The target is Molybdopterin dehydrogenase FAD-binding protein, from the TACK group.

Target sequence: MFYRIPEVKYHRPASLEEALELLGKLSGKARILAGGTDLVLDLKIKRYDVSDLIDVSGLKELKYITDEGGVLRIGALTTIQEIADSTIVAEKTPLLKKAAEEFAYWQVRNIATIGGNLCNASPAADTAPPLMVHEAWVRAVSMDGERRIPLKEFFKGPRTTALKPNEILAEVSIPYSQGEAWRYAYHKLGRRRGHDISVVSIAVAVRVEEGVFRDVRIALGSVAPTPVRAWSVEEELKGREASVENINRAVEKITGDIKPISDARASAEYRLHVSKELLRDMLTGLVEGGRR

Starting minibinder: SKKEAFREFLKDLAQEAKQEIGGMDGDTRAELLEELKEDLKYLEENPSNDVLMGLILVVIIQILRSMGMDEEAEEMEERLEEVMN

In silico complex, binder last:
């Protein structure tokens, strides 16, 4: 019943350097704000344990999409709509484009940023499965320098990331293959009324050569405390004939890869069931659609 | 200025909140509204927290609008303008 609500100060630094200096001084007492951070949820759970809000949304130096031949670099403040509209993203990282197009409605896509979406660390973060399949990494910056964090190591739990208290996520980097024939599928299942929050989301990329799965990458959202790769399913498929029989056997391994929970949107049992069936259909479609 | 920047941030927050609140069922919205009204009452008794008041008022306004309570939303919009001055 009785809690103390701290006095909260709002800051809008003019540069990344200024933001980092301020964050370093306020380490552990500040929260970074950008489009796509879920502040409503924080108010609902009464997370008032910060004294300072640092709004980085105006830092234009973090808004870019750059192709460096084999790697796309996306600034953390690039909006979801800018990603959805990018021909470079469509050509080089099509899973990310598909997820961006299905992210919210257009007004929110013009505010939400890729950095805000990742740092919010929702189990349902729509950009995370495509980025994990593409084996993306993030660049975290501080006054002490910078480091790369593979996205598969970035999420530590619901609303929890590998960022240190003095770090800002500055960039998402996405390697893409040149000359390899990858096939991609993305699916976001929502409730009939749950238009923007998924019951499950799945991103799949396969490379099939001579009827064999040469590589398989599968990532899921909303079915574990963090976005996850389906390592057990991938391992069962890699190096095997790209057949319905092998797909059917492999998708049964998903029980080792996900840990769904029950909530207002769906039961854990339903999420497990639909994850398996959707993945089966997606893999089958990629094998059949890739012919000729 | 800081105030102008914060006003622009609150406009963006209102759009994101509208979508998130629109996805809530009625019981969840009603519970959140009551909790935020209690927080607002506490903050009004402790007047040095305009930033948090602004954040809470924006979310309250979106909940009230989603419930068709437009007159009450207008009252809260007037309060928000007072806080931002």

Every structure here is predicted, and every verdict on binding comes from those predictions, not from measurement.

Q: What does F6P do to the starting design? The binder's Phe6, in helix 1, rests against target Tyr10.

A: It is predicted to diminish binding sharply, and no reliable complex emerges. Proline removes the aromatic contact and probably disturbs the helix too.

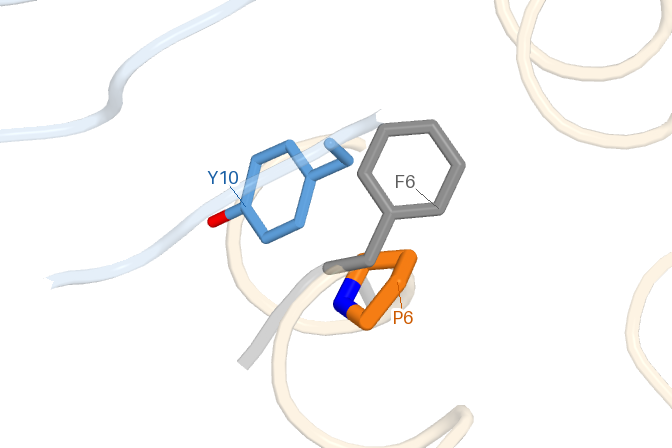
F6P beside target Tyr10, with the old side chain gray, the new one orange and target residues blue. Throughout, dashed lines are the polar contacts of just the one model drawn; only those that persist from model to model count as bonds in the text.

Q: How do Q19T and V51F fare together? Binder Gln19, in helix 1, contacts target Ala104, Tyr105 and Val108 and hydrogen-bonds to Tyr105's backbone. Val51, in helix 3, meets target Val8 and Tyr10.

A: The calculation strongly disfavors them, leaving the binder's placement uncertain. Threonine may be too short for the hydrogen bond, or phenylalanine too bulky for valine's space.

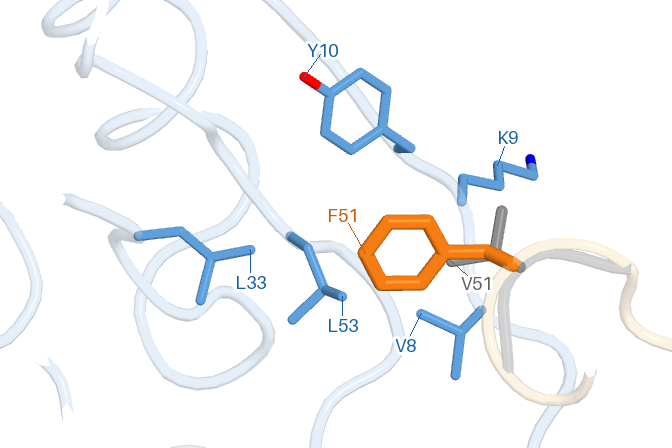
V51F overlaid on the earlier pose, near target Val8, Tyr10 and Leu33.

Q: What about F9N with L32F? Binder Phe9 lies against target Tyr10, Leu33 and Leu39, while Leu32, in helix 2, touches target Lys44.

A: The modelled interface deteriorates. Asn9 trades those contacts for a hydrogen bond to target Asp55, and Phe32 adds target Val40 and Leu43. Neighboring contacts reshuffle as well. The likeliest cost is uncovering the hydrophobic patch beneath Phe9.

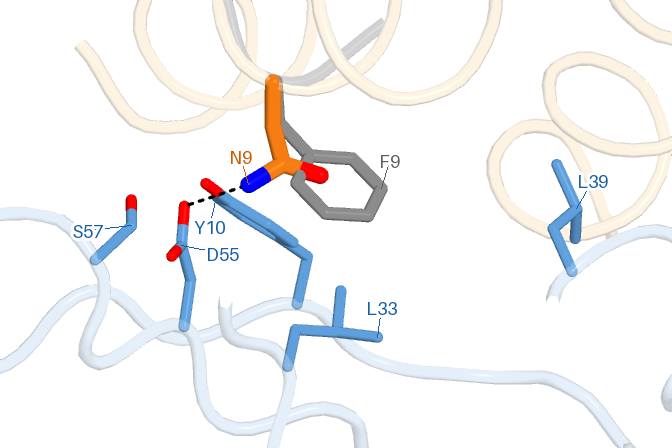
F9N among target Tyr10, Leu33, Leu39 and Asp55.

Q: What happens with Q19M and D39Y? Binder Gln19 bonds to target Tyr105's backbone. Asp39, in helix 2, hydrogen-bonds to target Tyr3 and Tyr48 and forms a salt bridge with Lys46.

A: This design is far inferior by the score, with no dependable pose. Methionine cannot donate glutamine's hydrogen bond and tyrosine lacks aspartate's charge, so either could be responsible.

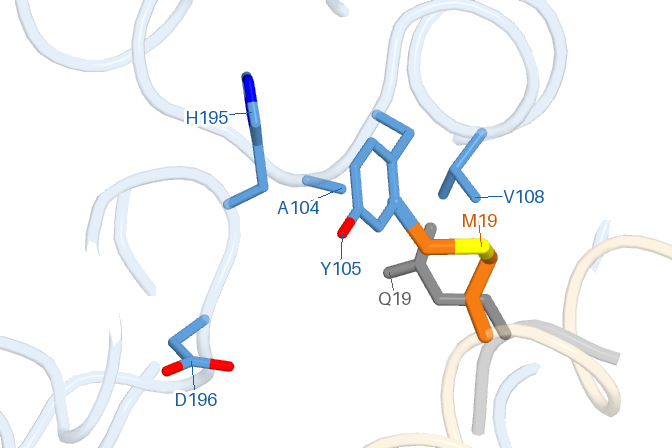
Q19M near target Ala104, Tyr105 and Val108.

Q: How does helix 2 respond to L32E and L36I? Binder Leu32 contacts target Lys44, and Leu36 only grazes target Leu43.

A: The pair is predicted to diminish binding. Neither new residue holds a lasting target contact, and binder Asp39 and Leu52 lose interactions with target Tyr48. Glutamate finds no stable salt bridge with Lys44, suggesting that nonpolar contact with the lysine's carbon chain works better.

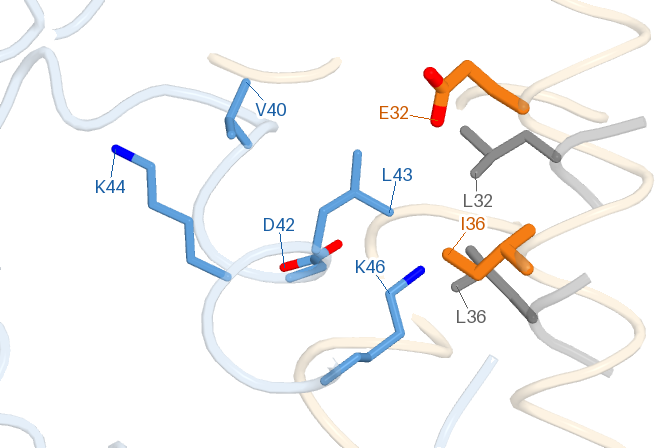
L32E and L36I near target Leu43, Lys44 and Lys46.

Q: And F9N paired with E16Y? Binder Phe9 covers target Tyr10, Leu33 and Leu39. Glu16, further along helix 1, hydrogen-bonds to target Gly36's backbone and touches Ile111.

A: The calculation heavily disfavors this design and cannot place it with confidence. Losing Phe9's packing is again a suspect, though a bulky ring at 16 may add to the cost.

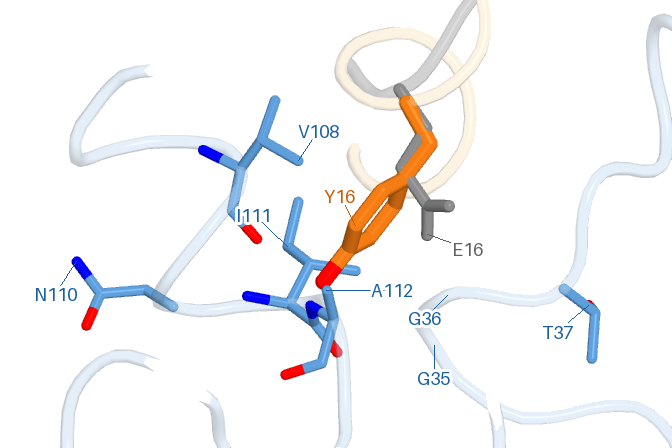
E16Y superimposed on the earlier pose, near target Gly36, Val108 and Ile111.

Q: What does L13F do? Binder Leu13, in helix 1, sits against target Leu39.

A: It is predicted to boost binding and becomes the running best. Phe13 keeps Leu39 and also reaches target Val40, although binder Val59 loses touch with target Leu43. The larger ring plausibly fills this hydrophobic surface more completely.

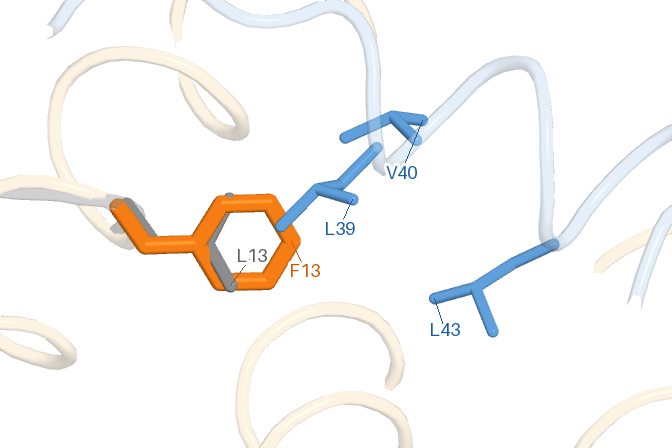
L13F with target Leu39, Val40 and Leu43.

Q: With Phe13 in place, what comes of L36A and L43F? In the binder's helix 2, Leu36 brushes target Leu43 and Lys46, and Leu43 leans on target Ile5.

A: The result is much inferior by the score, and its pose is unreliable. Alanine might leave a gap in the binder's own packing, or phenylalanine might crowd Ile5.

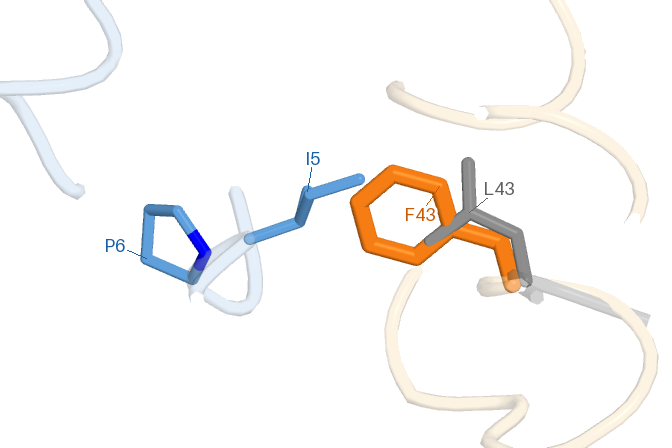
L43F overlaid on the earlier pose, beside target Ile5 and Pro6.

Q: How about A5V and E35W? Binder Ala5, in helix 1, touches target Arg12, while Glu35, in helix 2, skims target Lys44 and Lys46.

A: The modelled interface deteriorates badly. The binder shifts, Val5 has no persistent contact, and Trp35 only grazes target Ile45. Binder Gln19 loses its hydrogen bond, Asp39 its salt bridge and Leu43 its packing. Extra bulk at either site may be what displaces the binder.

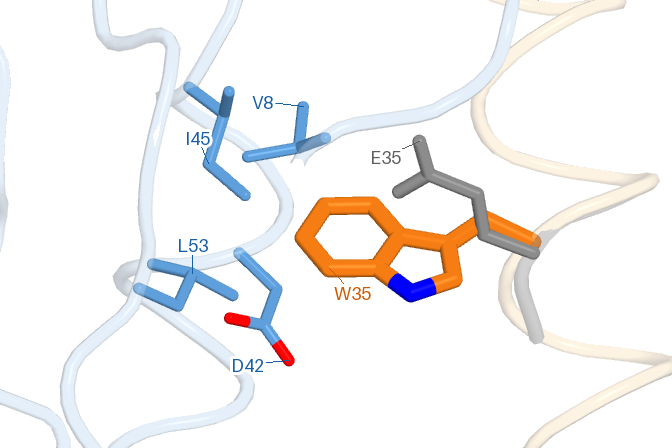
E35W near target Asp42 and Ile45, with the old binder laid onto the new pose.

Q: What follows from Q19Y and G23Q? Binder Gln19 contacts target Ala104, Tyr105 and Val108 and bonds to Tyr105's backbone. Gly23, also in helix 1, has only a glancing contact with target Arg265.

A: The calculation favors the pair, and both changes join the running best. Tyr19 keeps the packing and now hydrogen-bonds to the backbone of target His195 and Ile197. Gln23 lies against target Asp196 and Ile197, bonding to the latter's backbone. Long side chains with polar tips seem to suit this loop, though the credit cannot be divided.

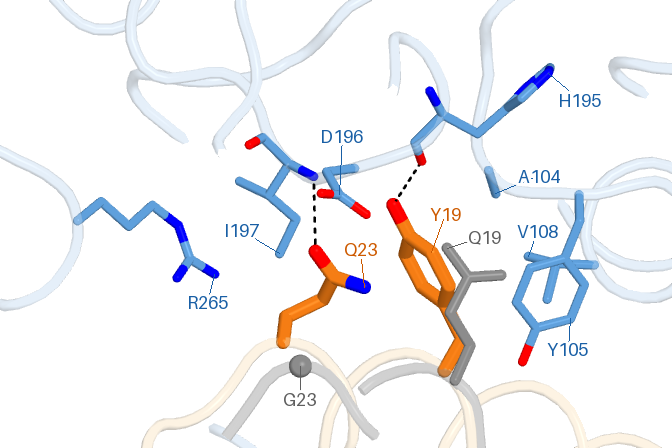
Q19Y and G23Q with target Tyr105, His195, Asp196 and Ile197.

Q: Where do E16Q and L32F lead? Binder Glu16 bonds to target Gly36's backbone and touches Ile111, and Leu32 meets target Lys44.

A: Predicted binding is about the same, so neither is kept. Gln16 retains the hydrogen bond and rests on Gly36 instead of Ile111, while Phe32 adds target Val40 and Leu43. The charge at 16 appears dispensable.

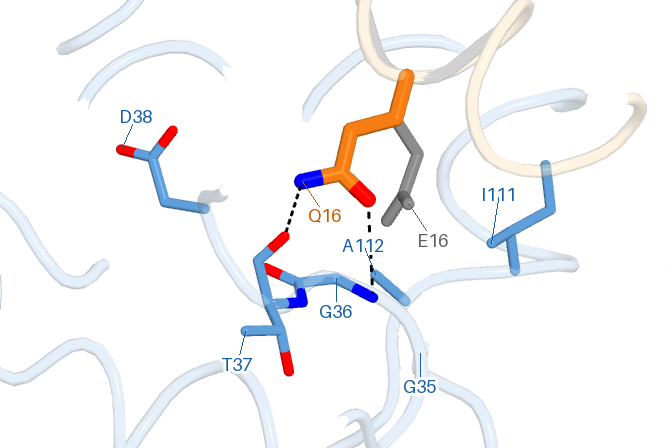
E16Q near target Gly36, Asp38 and Ile111.

Q: What about F9N alongside Q23R? Binder Phe9 covers target Tyr10, Leu33 and Leu39, and Gln23 engages the target loop at Asp196 and Ile197.

A: The pair is predicted to diminish binding greatly, with no trustworthy pose. Every design containing F9N has lost ground, which points to Phe9's importance, but that change is never isolated and Arg23 may contribute.

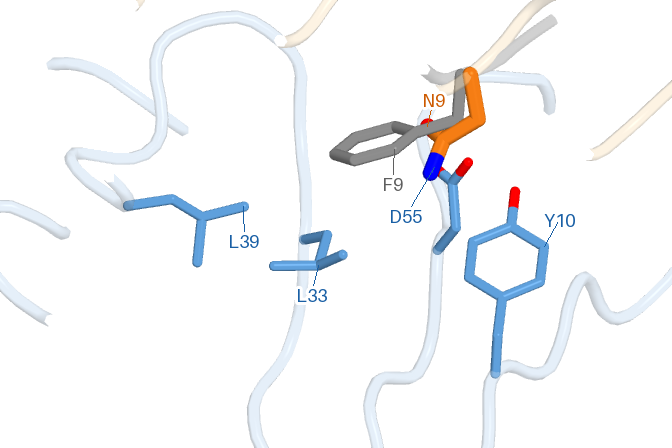
F9N superimposed on the earlier pose, near target Tyr10, Leu33 and Leu39.

Q: What does L32F do alone? In the running best, binder Leu32 still touches target Lys44.

A: It is roughly level by the score and is left out. Phe32 contacts target Val40, Leu43 and Lys44, and why the added packing brings no gain is unclear. This neutrality further implicates F9N in their earlier pairing.

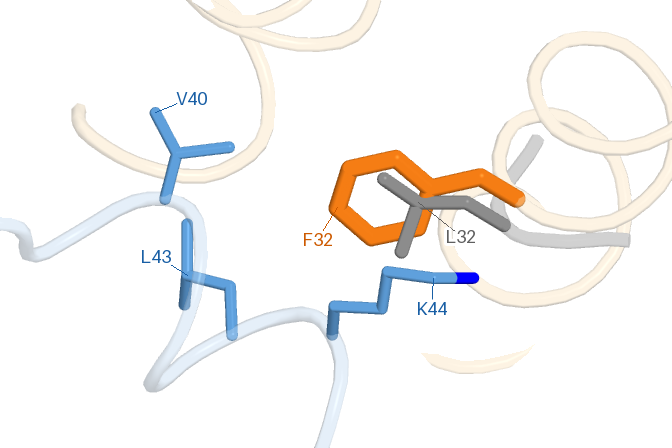
L32F with target Val40, Leu43 and Lys44.

Q: And Y42H? Binder Tyr42, in helix 2, rests on target Ile5.

A: The calculation is largely indifferent, so tyrosine stays. His42 gives up Ile5 and merely brushes target Met1, suggesting that this particular contact contributes little.

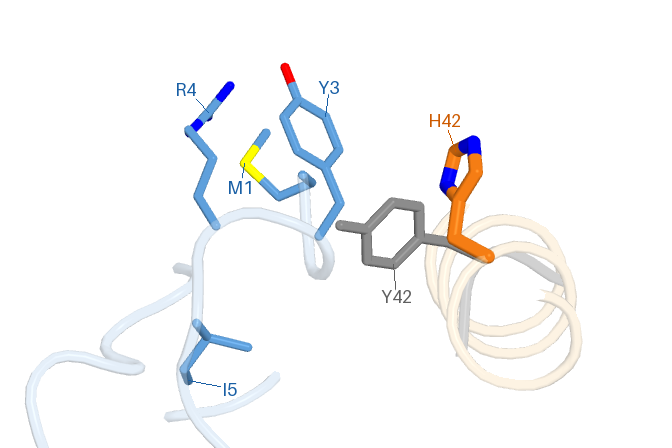
Y42H near target Met1, Arg4 and Ile5.

Q: How do E16Y and Y19L compare with the running best? Binder Glu16 engages target Gly36 and Ile111. Tyr19 contacts target Ala104, Tyr105 and Val108 and bonds to the backbone of His195 and Ile197.

A: The modelled interface deteriorates. Tyr16 still bonds to Gly36 and reaches Val108, but Leu19 keeps only Tyr105 and Val108, and binder Gln23 loses its bond to Ile197. The loosened hold on that loop is a likely cause, although Tyr16 may share the blame.

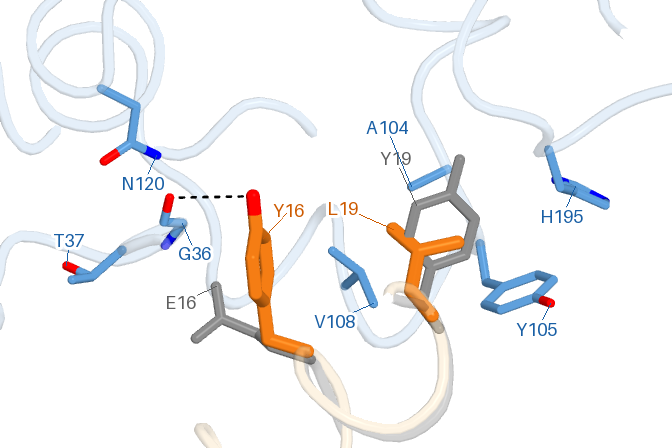
E16Y and Y19L near target Gly36, Tyr105, Val108 and His195.

Q: What is the effect of Q15I with L52R? Binder Gln15, in helix 1, touches target Ile111, and Leu52, in helix 3, contacts target Ile5 and Tyr48.

A: This design is superior by the score, and both changes are kept. Ile15 adds target Gln107. Arg52 keeps leucine's contacts, adds target Val8 and hydrogen-bonds to the backbone of Pro6, Tyr48 and Val50. Binder Asp39 gains a salt bridge with target Arg4 and Tyr42 bonds to Arg4's backbone, while Asn49 loses its bond to Pro6. Arginine probably suits the site because its stem packs while its tip reaches backbone carbonyls, but Ile15 may help too.

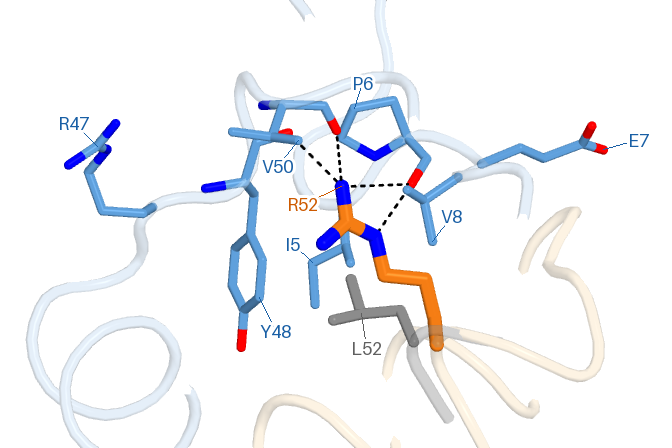
L52R among target Ile5, Pro6, Val8, Tyr48 and Val50.

That design is the best overall. Carrying L13F, Q15I, Q19Y, G23Q and L52R, it has a confidently modelled interface and is far superior to the start by the score.

Final sequence: SKKEAFREFLKDFAIEAKYEIGQMDGDTRAELLEELKEDLKYLEENPSNDVRMGLILVVIIQILRSMGMDEEAEEMEERLEEVMN

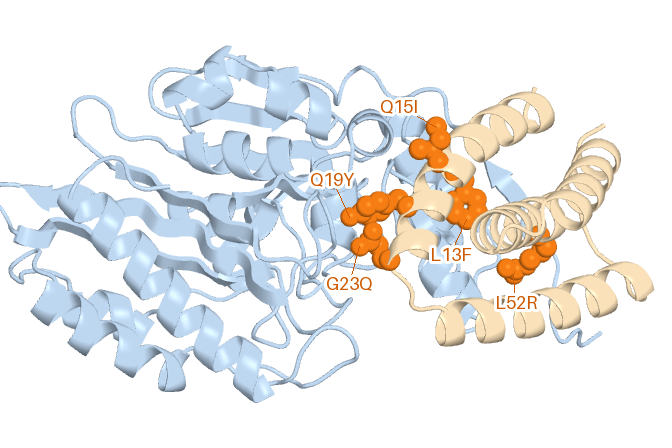
The final complex, with the target pale blue, the binder pale orange and the changed side chains as orange spheres.

For this target, the predictions favor aromatic residues at binder positions 6, 9 and 13, covering target Tyr10, Leu33, Leu39 and Val40. They also favor long, polar-tipped side chains that reach the target's backbone: Tyr19 and Gln23 at the His195 to Ile197 loop, and Arg52 at Pro6, Tyr48 and Val50. Binder Ile15 supplies nonpolar contact with target Ile111, and Asp39 supplies negative charge between target Arg4 and Lys46. Most of these preferences rest on paired changes, so individual contributions remain uncertain.

There is some latitude in the binder for glutamine at 16, phenylalanine at 32 and histidine at 42. The calculations argue against proline at 6 and, more tentatively, against asparagine at 9, threonine, methionine or leucine at 19, glutamate at 32, and extra bulk at 5, 16, 35, 39, 43 or 51.